Client: The target is a DNA-binding protein from Flavobacterium. The site mixes lysines and small hydrophobic patches on two helices with a loop of exposed backbone. How does an antibody Fv satisfy charge, grease and backbone polarity together?

The target: MTKQGKENKISYIAAIKQLLDPLYVQLERIDGKIKAQNLKASIKYFRNEDLKKIFGLSNNTIIKYRQSGILPYTKLGDIYLYDAAKIEKILIENGQ

The starting Fv: VH: QITLKESGPTLVKPTQTLTLTCTVSGFSLTSSNVHWIRQPPGKALEWLGVIRWDDNKKYNAAFMSRLTITKDNSKNQVVLTMNNMDPVDTATYYCARLDFDILSLEYWGQGTLVTVSS VL: DIQMTQSPSSLSASVGDRVTITCKASQDGVLIIAWYQQKPGKAPKLLIYDIDKRATGVPDRFSGSGYGTDFTFTISSLQPEDIATYFCQQLKDGKMTFGQGTKLEIK

Structure prediction before any mutation:
Amino acid sequence: MTKQGKENKISYIAAIKQLLDPLYVQLERIDGKIKAQNLKASIKYFRNEDLKKIFGLSNNTIIKYRQSGILPYTKLGDIYLYDAAKIEKILIENGQ
Amino acid sequence: QITLKESGPTLVKPTQTLTLTCTVSGFSLTSSNVHWIRQPPGKALEWLGVIRWDDNKKYNAAFMSRLTITKDNSKNQVVLTMNNMDPVDTATYYCARLDFDILSLEYWGQGTLVTVSS
Amino acid sequence: DIQMTQSPSSLSASVGDRVTITCKASQDGVLIIAWYQQKPGKAPKLLIYDIDKRATGVPDRFSGSGYGTDFTFTISSLQPEDIATYFCQQLKDGKMTFGQGTKLEIK
Repeated sequence: MTKQGKENKISYIAAIKQLLDPLYVQLERIDGKIKAQNLKASIKYFRNEDLKKIFGLSNNTIIKYRQSGILPYTKLGDIYLYDAAKIEKILIENGQ
Repeated sequence: QITLKESGPTLVKPTQTLTLTCTVSGFSLTSSNVHWIRQPPGKALEWLGVIRWDDNKKYNAAFMSRLTITKDNSKNQVVLTMNNMDPVDTATYYCARLDFDILSLEYWGQGTLVTVSS
Repeated sequence: DIQMTQSPSSLSASVGDRVTITCKASQDGVLIIAWYQQKPGKAPKLLIYDIDKRATGVPDRFSGSGYGTDFTFTISSLQPEDIATYFCQQLKDGKMTFGQGTKLEIK
């Protein structure tokens, strides 16, 4: 594993958080006691690059899995978002 | 062994609601997508809709207003409900499983003919 | 939604002939194409998946090809048992569309 700290290199949530940074910085600072488990579960998403890095999928495979209905996704503009818990379930349990 | 079997009424009167059950074996509905397809006698195959492993559903736009697909994972059953049946809906109805390795409908039920007439 | 225009609607050929059936998609971006054989009173049988791959147990005389919007199914040497209706099918965005079918007969 990387030593320094891409402990969060699969952190798709961190990328989204950076885009919404003003709000999330205030919430963390004001509350101080964010229930990270519940927040992570509610906003944890993969991007295409995460599917490549974590699951070894090619671009063409990802496209076919979206087109066939195997991979559930949400489209935000030109960006595809994949619920991490659902992706892990279907890819790991079916040996993809 | 993977099997699917359609069951339900074979005769329905116009305006009535059709309910068909697809009973599956040899695979889990929590890790599979099941499609419904129909075929009027002597005519083309017509896709109706799909229910995914995660309960998400998609329908053919031509049938969306009167078509519902549901499932019960513990009973291994997928249920098609189609309201307001008409004689033009007379067809053989199939359920089929999308094979995740080949991304195609390799496993089909035998089909059930539903006749809609007075 | 994507339409699949299949041609011809019917075809008569002799044993040993090369038979070609085509499907045209109404939109670009279709990557998943299958071809099915259906005999009277039976459920469709998958022959070709993913544009050009034969399903298990399908004889070598059956093949598929295509790119973009144009897809082709070929029987290299027609056999008597190949009399059936053939359908193409696309899969995109979790939805399917079948072609209108080609009824194949022996002369």

Consultant: Structures and outcomes here are computed, not measured, with each effect drawn from comparing modelled interfaces. Numbering is sequential along each chain. HC and LC mark the binder's heavy and light chains; unprefixed residues are the target's.

Initially, LC D50 and HC D54 form salt bridges with K64 and K86. HC N33 and HC W53 hydrogen-bond to the loop backbone at G69 and I70, while LC backbone groups hold Q67.

Client: Would the first trial, HC T30D and S31Y with LC G29T and L91R, make the binder better?

Consultant: Probably not; it looks far worse. Originally, HC T30 grazes K89, HC S31 grazes I90 and N94, LC G29 bonds to Q67 through its backbone, and LC L91 rests on S68. The variant cannot be placed reliably, so contacts cannot identify the cause.

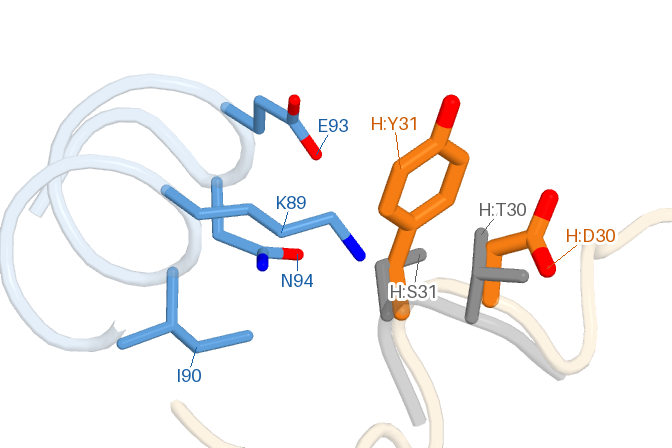
HC S31Y and T30D are overlaid on the earlier pose near K89, I90, E93 and N94, with old side chains gray, new ones orange and target residues blue. Dashes in these pictures mark polar contacts in a single prediction; the text follows the consensus of the predictions, so the two can differ.

Client: Does HC L103I with LC I32Y improve binding?

Consultant: No, a large regression is predicted. Both original residues lie against K64 and S68, with HC L103 also reaching I70 and LC I32 reaching Q67. Tyrosine's bulk or isoleucine's branching may fit this helix poorly, but there is no dependable pose to check.

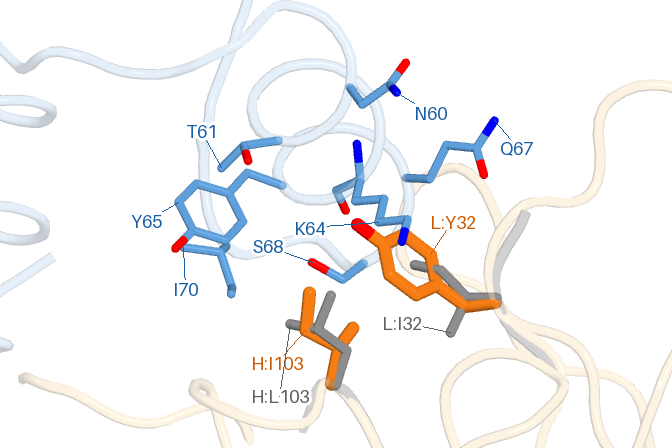
LC I32Y and HC L103I are overlaid on the earlier pose beside K64, Q67, S68 and I70.

Client: Do HC S31F and R52H give the target a stronger partner than the baseline?

Consultant: Yes, a stronger one is predicted, and this becomes the baseline. Where serine only brushes the surface, HC F31 packs against K89, E93 and N94, plausibly using the methylene groups beneath their polar tips. HC H52 keeps arginine's contact with G69 but gives up P72, and HC D54 adds packing against K86. Neither substitution can be credited alone.

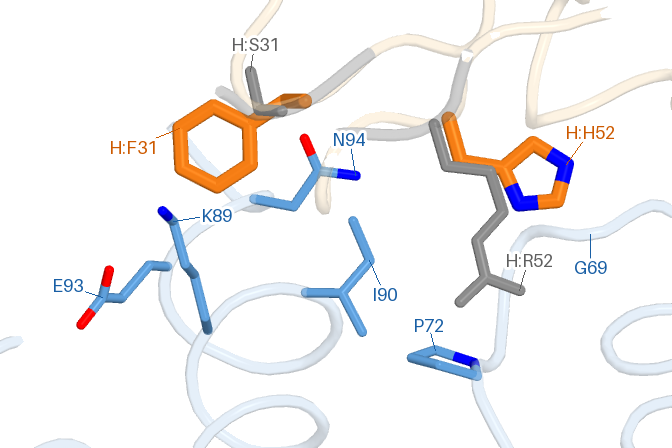
HC S31F and R52H appear with G69, P72, K89, E93 and N94.

Client: Predict the consequence of HC F100H with LC K92S for target engagement.

Consultant: Probably stronger engagement, so both carry forward. HC H100 covers I70 and I90 as phenylalanine does, while LC S92 largely withdraws from Q67. That glutamine gains a hydrogen bond from the LC D93 backbone and loses one from LC G29. The smaller serine may let CDR-L3 settle around it, though this trial does not separate the two changes.

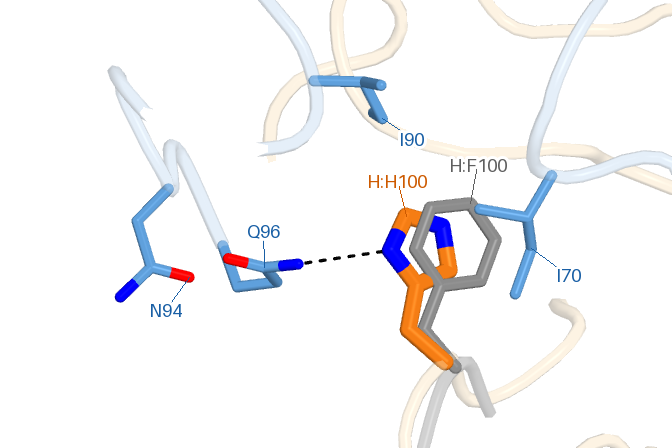
HC F100H appears beside I70, I90 and N94.

Client: Is binding impaired by HC N33H and H100F?

Consultant: No, it is predicted to be preserved, and the baseline stays. HC H33 packs against G69 and bonds to the backbone of both S68 and G69, where asparagine bonds only to G69. Either ring at HC 100 covers I70 and I90. However, HC L98 and HC L103 leave S68, and the latter also leaves I70, perhaps offsetting the added bond.

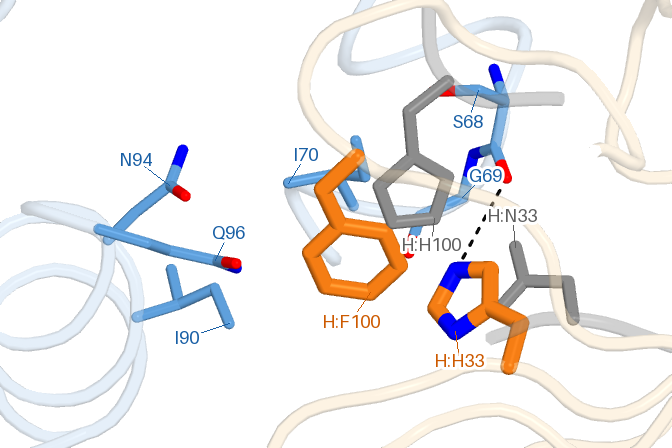
HC H100F and N33H appear with S68, G69, I70 and I90.

Client: Would HC F31A with LC S92L make the binder better?

Consultant: Probably not; it looks much worse. HC A31 touches N94 but loses the ring's contacts with K89 and E93. LC L92 presses against Q67, whose hydrogen bond shifts from LC D93 back to LC G29. Both features of the earlier gains are undone, which may explain the drop.

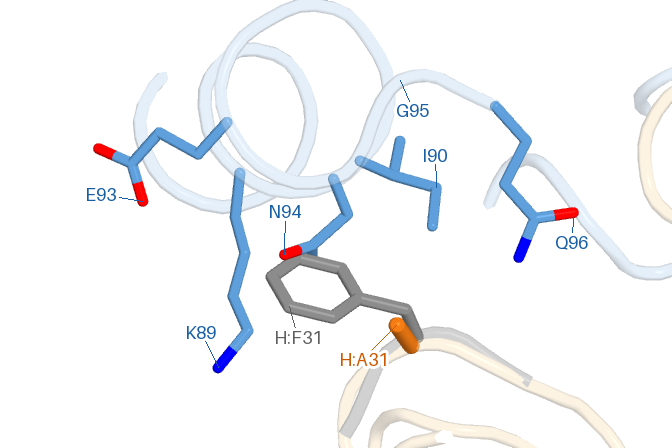
HC F31A appears near K89, E93 and N94.

Client: Does the variant with HC N33H and D101N represent an improvement?

Consultant: No, the prediction is a large regression. Here HC H33 leans on I70 without asparagine's bond to G69, and HC H100 loses I90. HC 101 has no lasting target contact in either form, so any effect of removing its charge is presumably indirect, perhaps through the shape of CDR-H3.

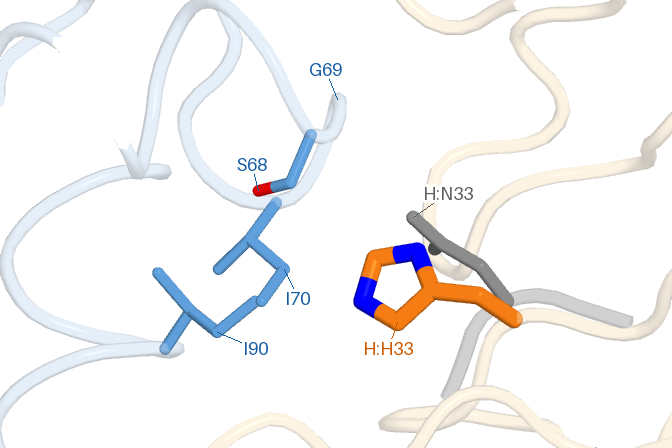
HC N33H appears beside S68, G69 and I70.

Client: Do HC F31S, N33H and L105F with LC L91S make a stronger partner?

Consultant: No, a far weaker one is expected. HC S31 abandons K89 and E93, and LC S91 only skims S68, where leucine packs. HC H33 retains the G69 bond and touches I70, but HC W53 loses its I70 bond and its P72 contact. HC 105 stays off the target. The losses are too scattered to blame on one substitution.

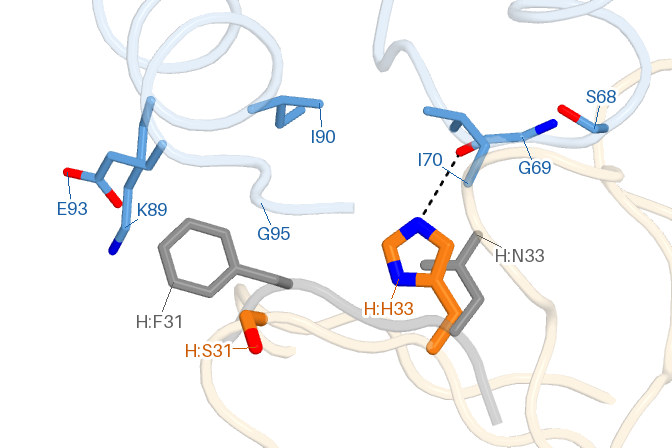
HC F31S and N33H appear with G69, I70, K89 and E93.

Client: What do you predict for engagement with HC L103Y plus LC S92G, D93E and G94R?

Consultant: Probably weaker engagement, in a different pose. HC L103 lies against K64, Y65, S68 and I70, whereas the tyrosine meets K40 and I43. LC 92 drifts from Q67 toward L39, and LC 93 and 94 lose their backbone bonds to Q67. Backbone pairing depends on loop shape, which adding or removing a flexible glycine could alter.

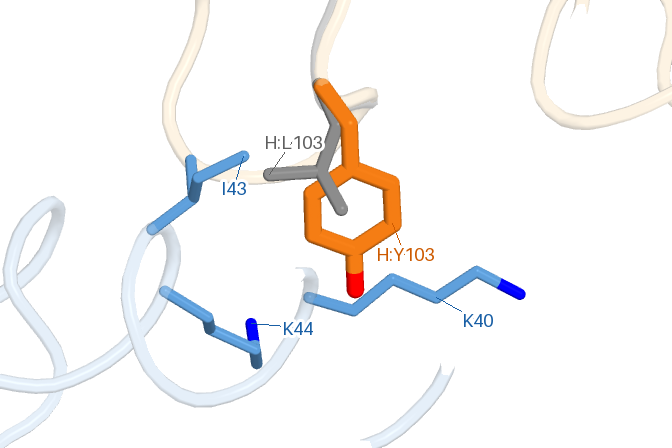
HC L103Y appears near K40, I43 and K44, with the old binder overlaid on the variant's pose.

Client: Is binding impaired by HC F31S, H52Q and H100F with LC S92K?

Consultant: Yes, it is predicted to be impaired. This trial restores the starting sequence except at HC 52, where glutamine touches G69 as histidine does. HC F100 keeps I70 and I90, but HC S31 holds E93 without K89. LC K92 returns to Q67, whose bond again moves from LC D93 to LC G29, echoing the leucine variant.

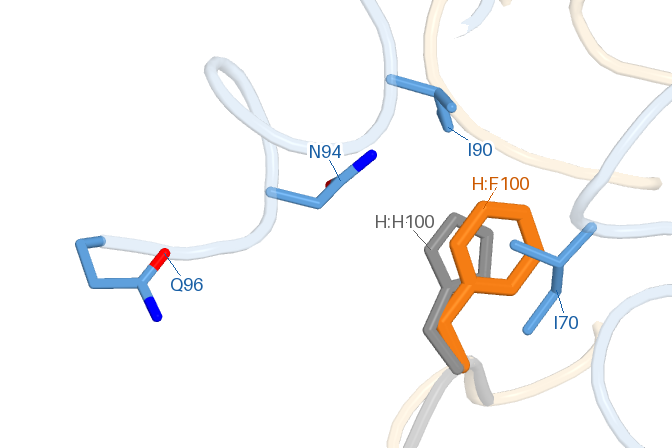
HC H100F appears beside I70, I90 and N94.

Client: Would HC T30Y and F31N make a better binder?

Consultant: Probably not; it looks worse. HC 30 only grazes K89 with either side chain. HC N31 gives up packing against K89 and E93 for glancing contact with I90 and N94. An aromatic ring one position along apparently cannot stand in for HC F31.

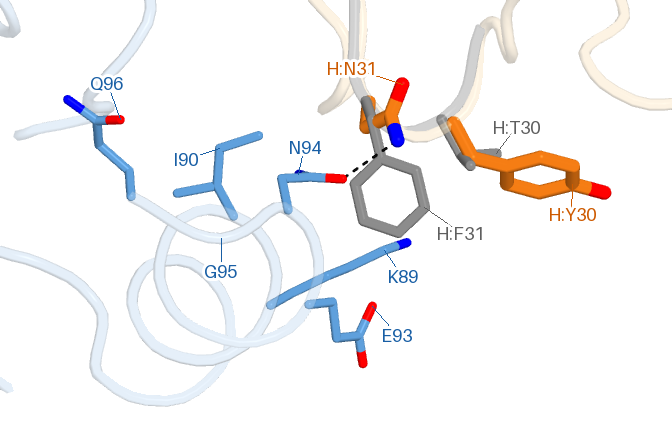
HC F31N and T30Y appear with K89, I90, E93 and N94.

Client: Is the combination of HC N33H, H100F, I102L and E106A an improvement?

Consultant: Yes, a predicted improvement, and it becomes the baseline. HC H33 adds the S68 backbone bond and G69 packing, while HC F100 keeps I70 but not I90. Those two substitutions alone come out about even in the earlier trial, so the difference points to HC I102L, HC E106A or both. Neither position steadily touches the target, so contacts do not explain it; an effect on CDR-H3 conformation is possible.

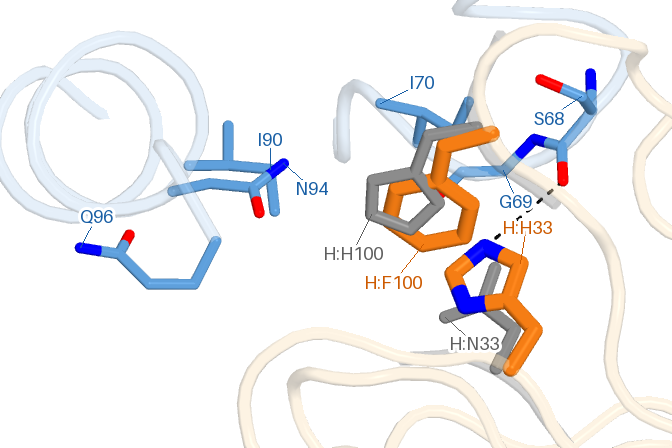
HC H100F and N33H appear near S68, G69, I70 and I90.

Client: Does HC F31D with LC I32Y offer the target a stronger partner than this baseline?

Consultant: No, a much weaker one is predicted, with no trustworthy pose. In the baseline, HC F31 covers K89, E93 and N94, and LC I32 meets K64. Aspartate removes the ring and might repel E93. Both trials containing LC I32Y lack a reliable pose, which suggests crowding without proving it.

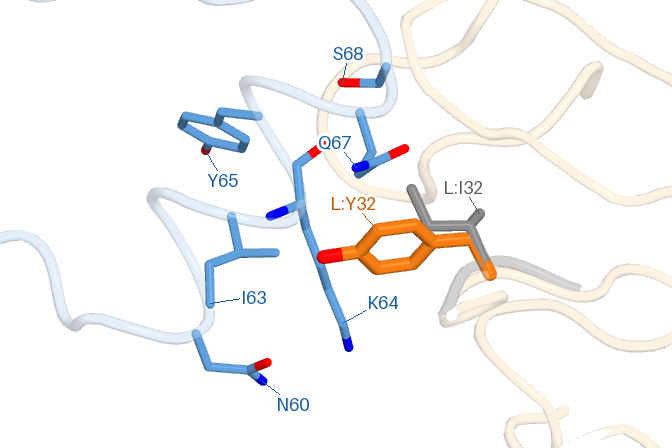
LC I32Y is overlaid on the earlier pose beside I63, K64, Q67 and S68.

Client: Predict how HC W53V and L103W with LC L91S and S92N affect engagement.

Consultant: Probably far weaker engagement. HC W53 bonds to the I70 backbone and spans P72, K86, K89 and I90; valine, small and without a side-chain donor, keeps only I90. LC S91 loosens from S68, and HC H33 loses its bond there. HC W103 adds S68 and I70, and LC N92 gains a backbone bond with Q67, but these apparently cannot compensate.

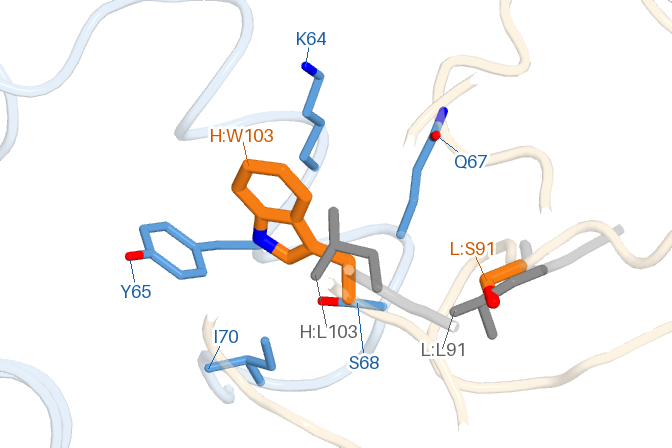
HC L103W and LC L91S appear with K64, Y65, Q67, S68 and I70.

Client: Do HC H33N and F100W impair binding?

Consultant: Yes, severely, by the prediction. HC N33 keeps the G69 bond but loses the S68 bond and G69 packing. HC W100 reaches I90 as well as I70, and HC L98 and LC I32 gain packing nearby. Histidine's grip on the loop may be worth more than those additions, or tryptophan may fit awkwardly.

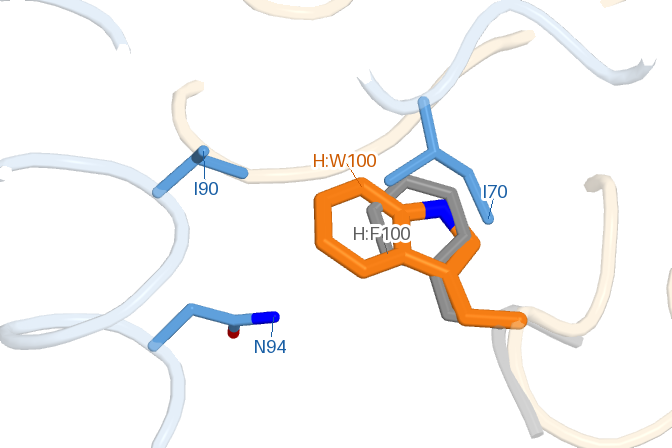
HC F100W appears beside I70, I90 and N94.

Client: Would HC F31S and H33N with LC S92K and M96L make the binder better?

Consultant: Probably not; it looks far worse. HC S31 merely brushes I90 and N94 in place of the ring's broad contact, and HC N33 again lacks the S68 bond. LC K92 regains Q67 packing, while LC 96 remains away from the target. The CDR-H1 losses offer a plausible explanation, though they are not isolated.

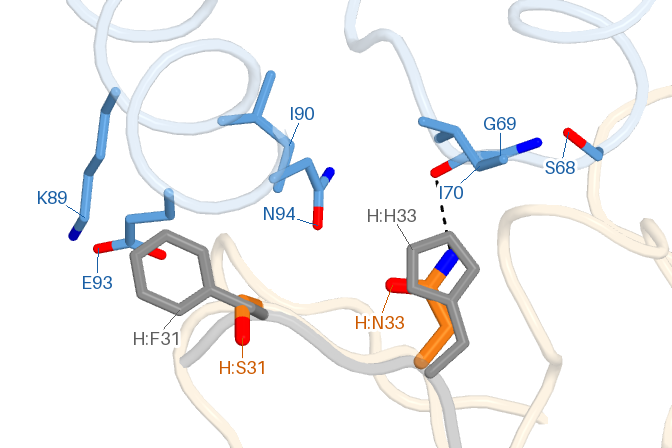
HC F31S and H33N appear with S68, G69, K89, E93 and N94.

Client: Which design comes out best overall?

Consultant: The one carrying HC S31F, N33H, R52H, I102L and E106A with LC K92S. It is predicted to bind far better than the start, with a confidently modelled interface.

Its sequence: VH: QITLKESGPTLVKPTQTLTLTCTVSGFSLTFSHVHWIRQPPGKALEWLGVIHWDDNKKYNAAFMSRLTITKDNSKNQVVLTMNNMDPVDTATYYCARLDFDLLSLAYWGQGTLVTVSS VL: DIQMTQSPSSLSASVGDRVTITCKASQDGVLIIAWYQQKPGKAPKLLIYDIDKRATGVPDRFSGSGYGTDFTFTISSLQPEDIATYFCQQLSDGKMTFGQGTKLEIK

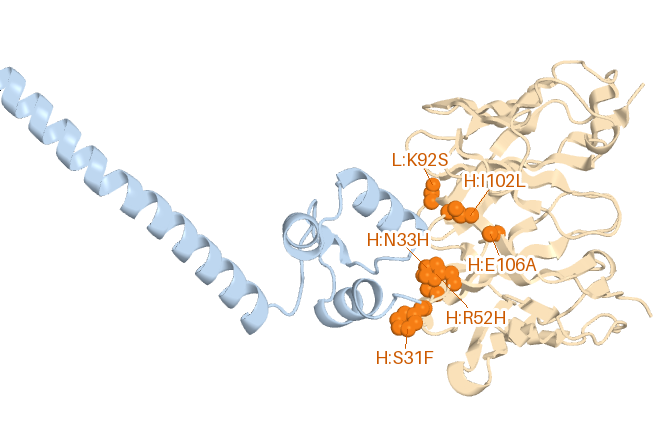
The final complex shows the target in pale blue and the binder in pale orange, with side chains that differ from the start as orange spheres.

Client: What does this target want from a binder?

Consultant: The predictions favor phenylalanine at HC 31 against K89, E93 and N94, and hydrogen-bonding rings along the target loop: histidine at HC 33 for S68 and G69, and tryptophan at HC 53 for I70. HC H52 covers G69, and phenylalanine or histidine at HC 100 covers I70. The favored design also keeps acids at LC 50 and HC 54 for the lysines, aliphatic side chains at HC 103, LC 32 and LC 91, and a small serine at LC 92 beside the backbone that holds Q67.

They disfavor shrinking HC 31, HC 53 or LC 91, putting tyrosine at LC 32, enlarging HC 100 or HC 103, and remodelling LC 93 and 94. Those warnings come from combined substitutions, so each is tentative. Added packing is no guarantee of a better predicted binder, especially when backbone hydrogen bonds are lost along with it.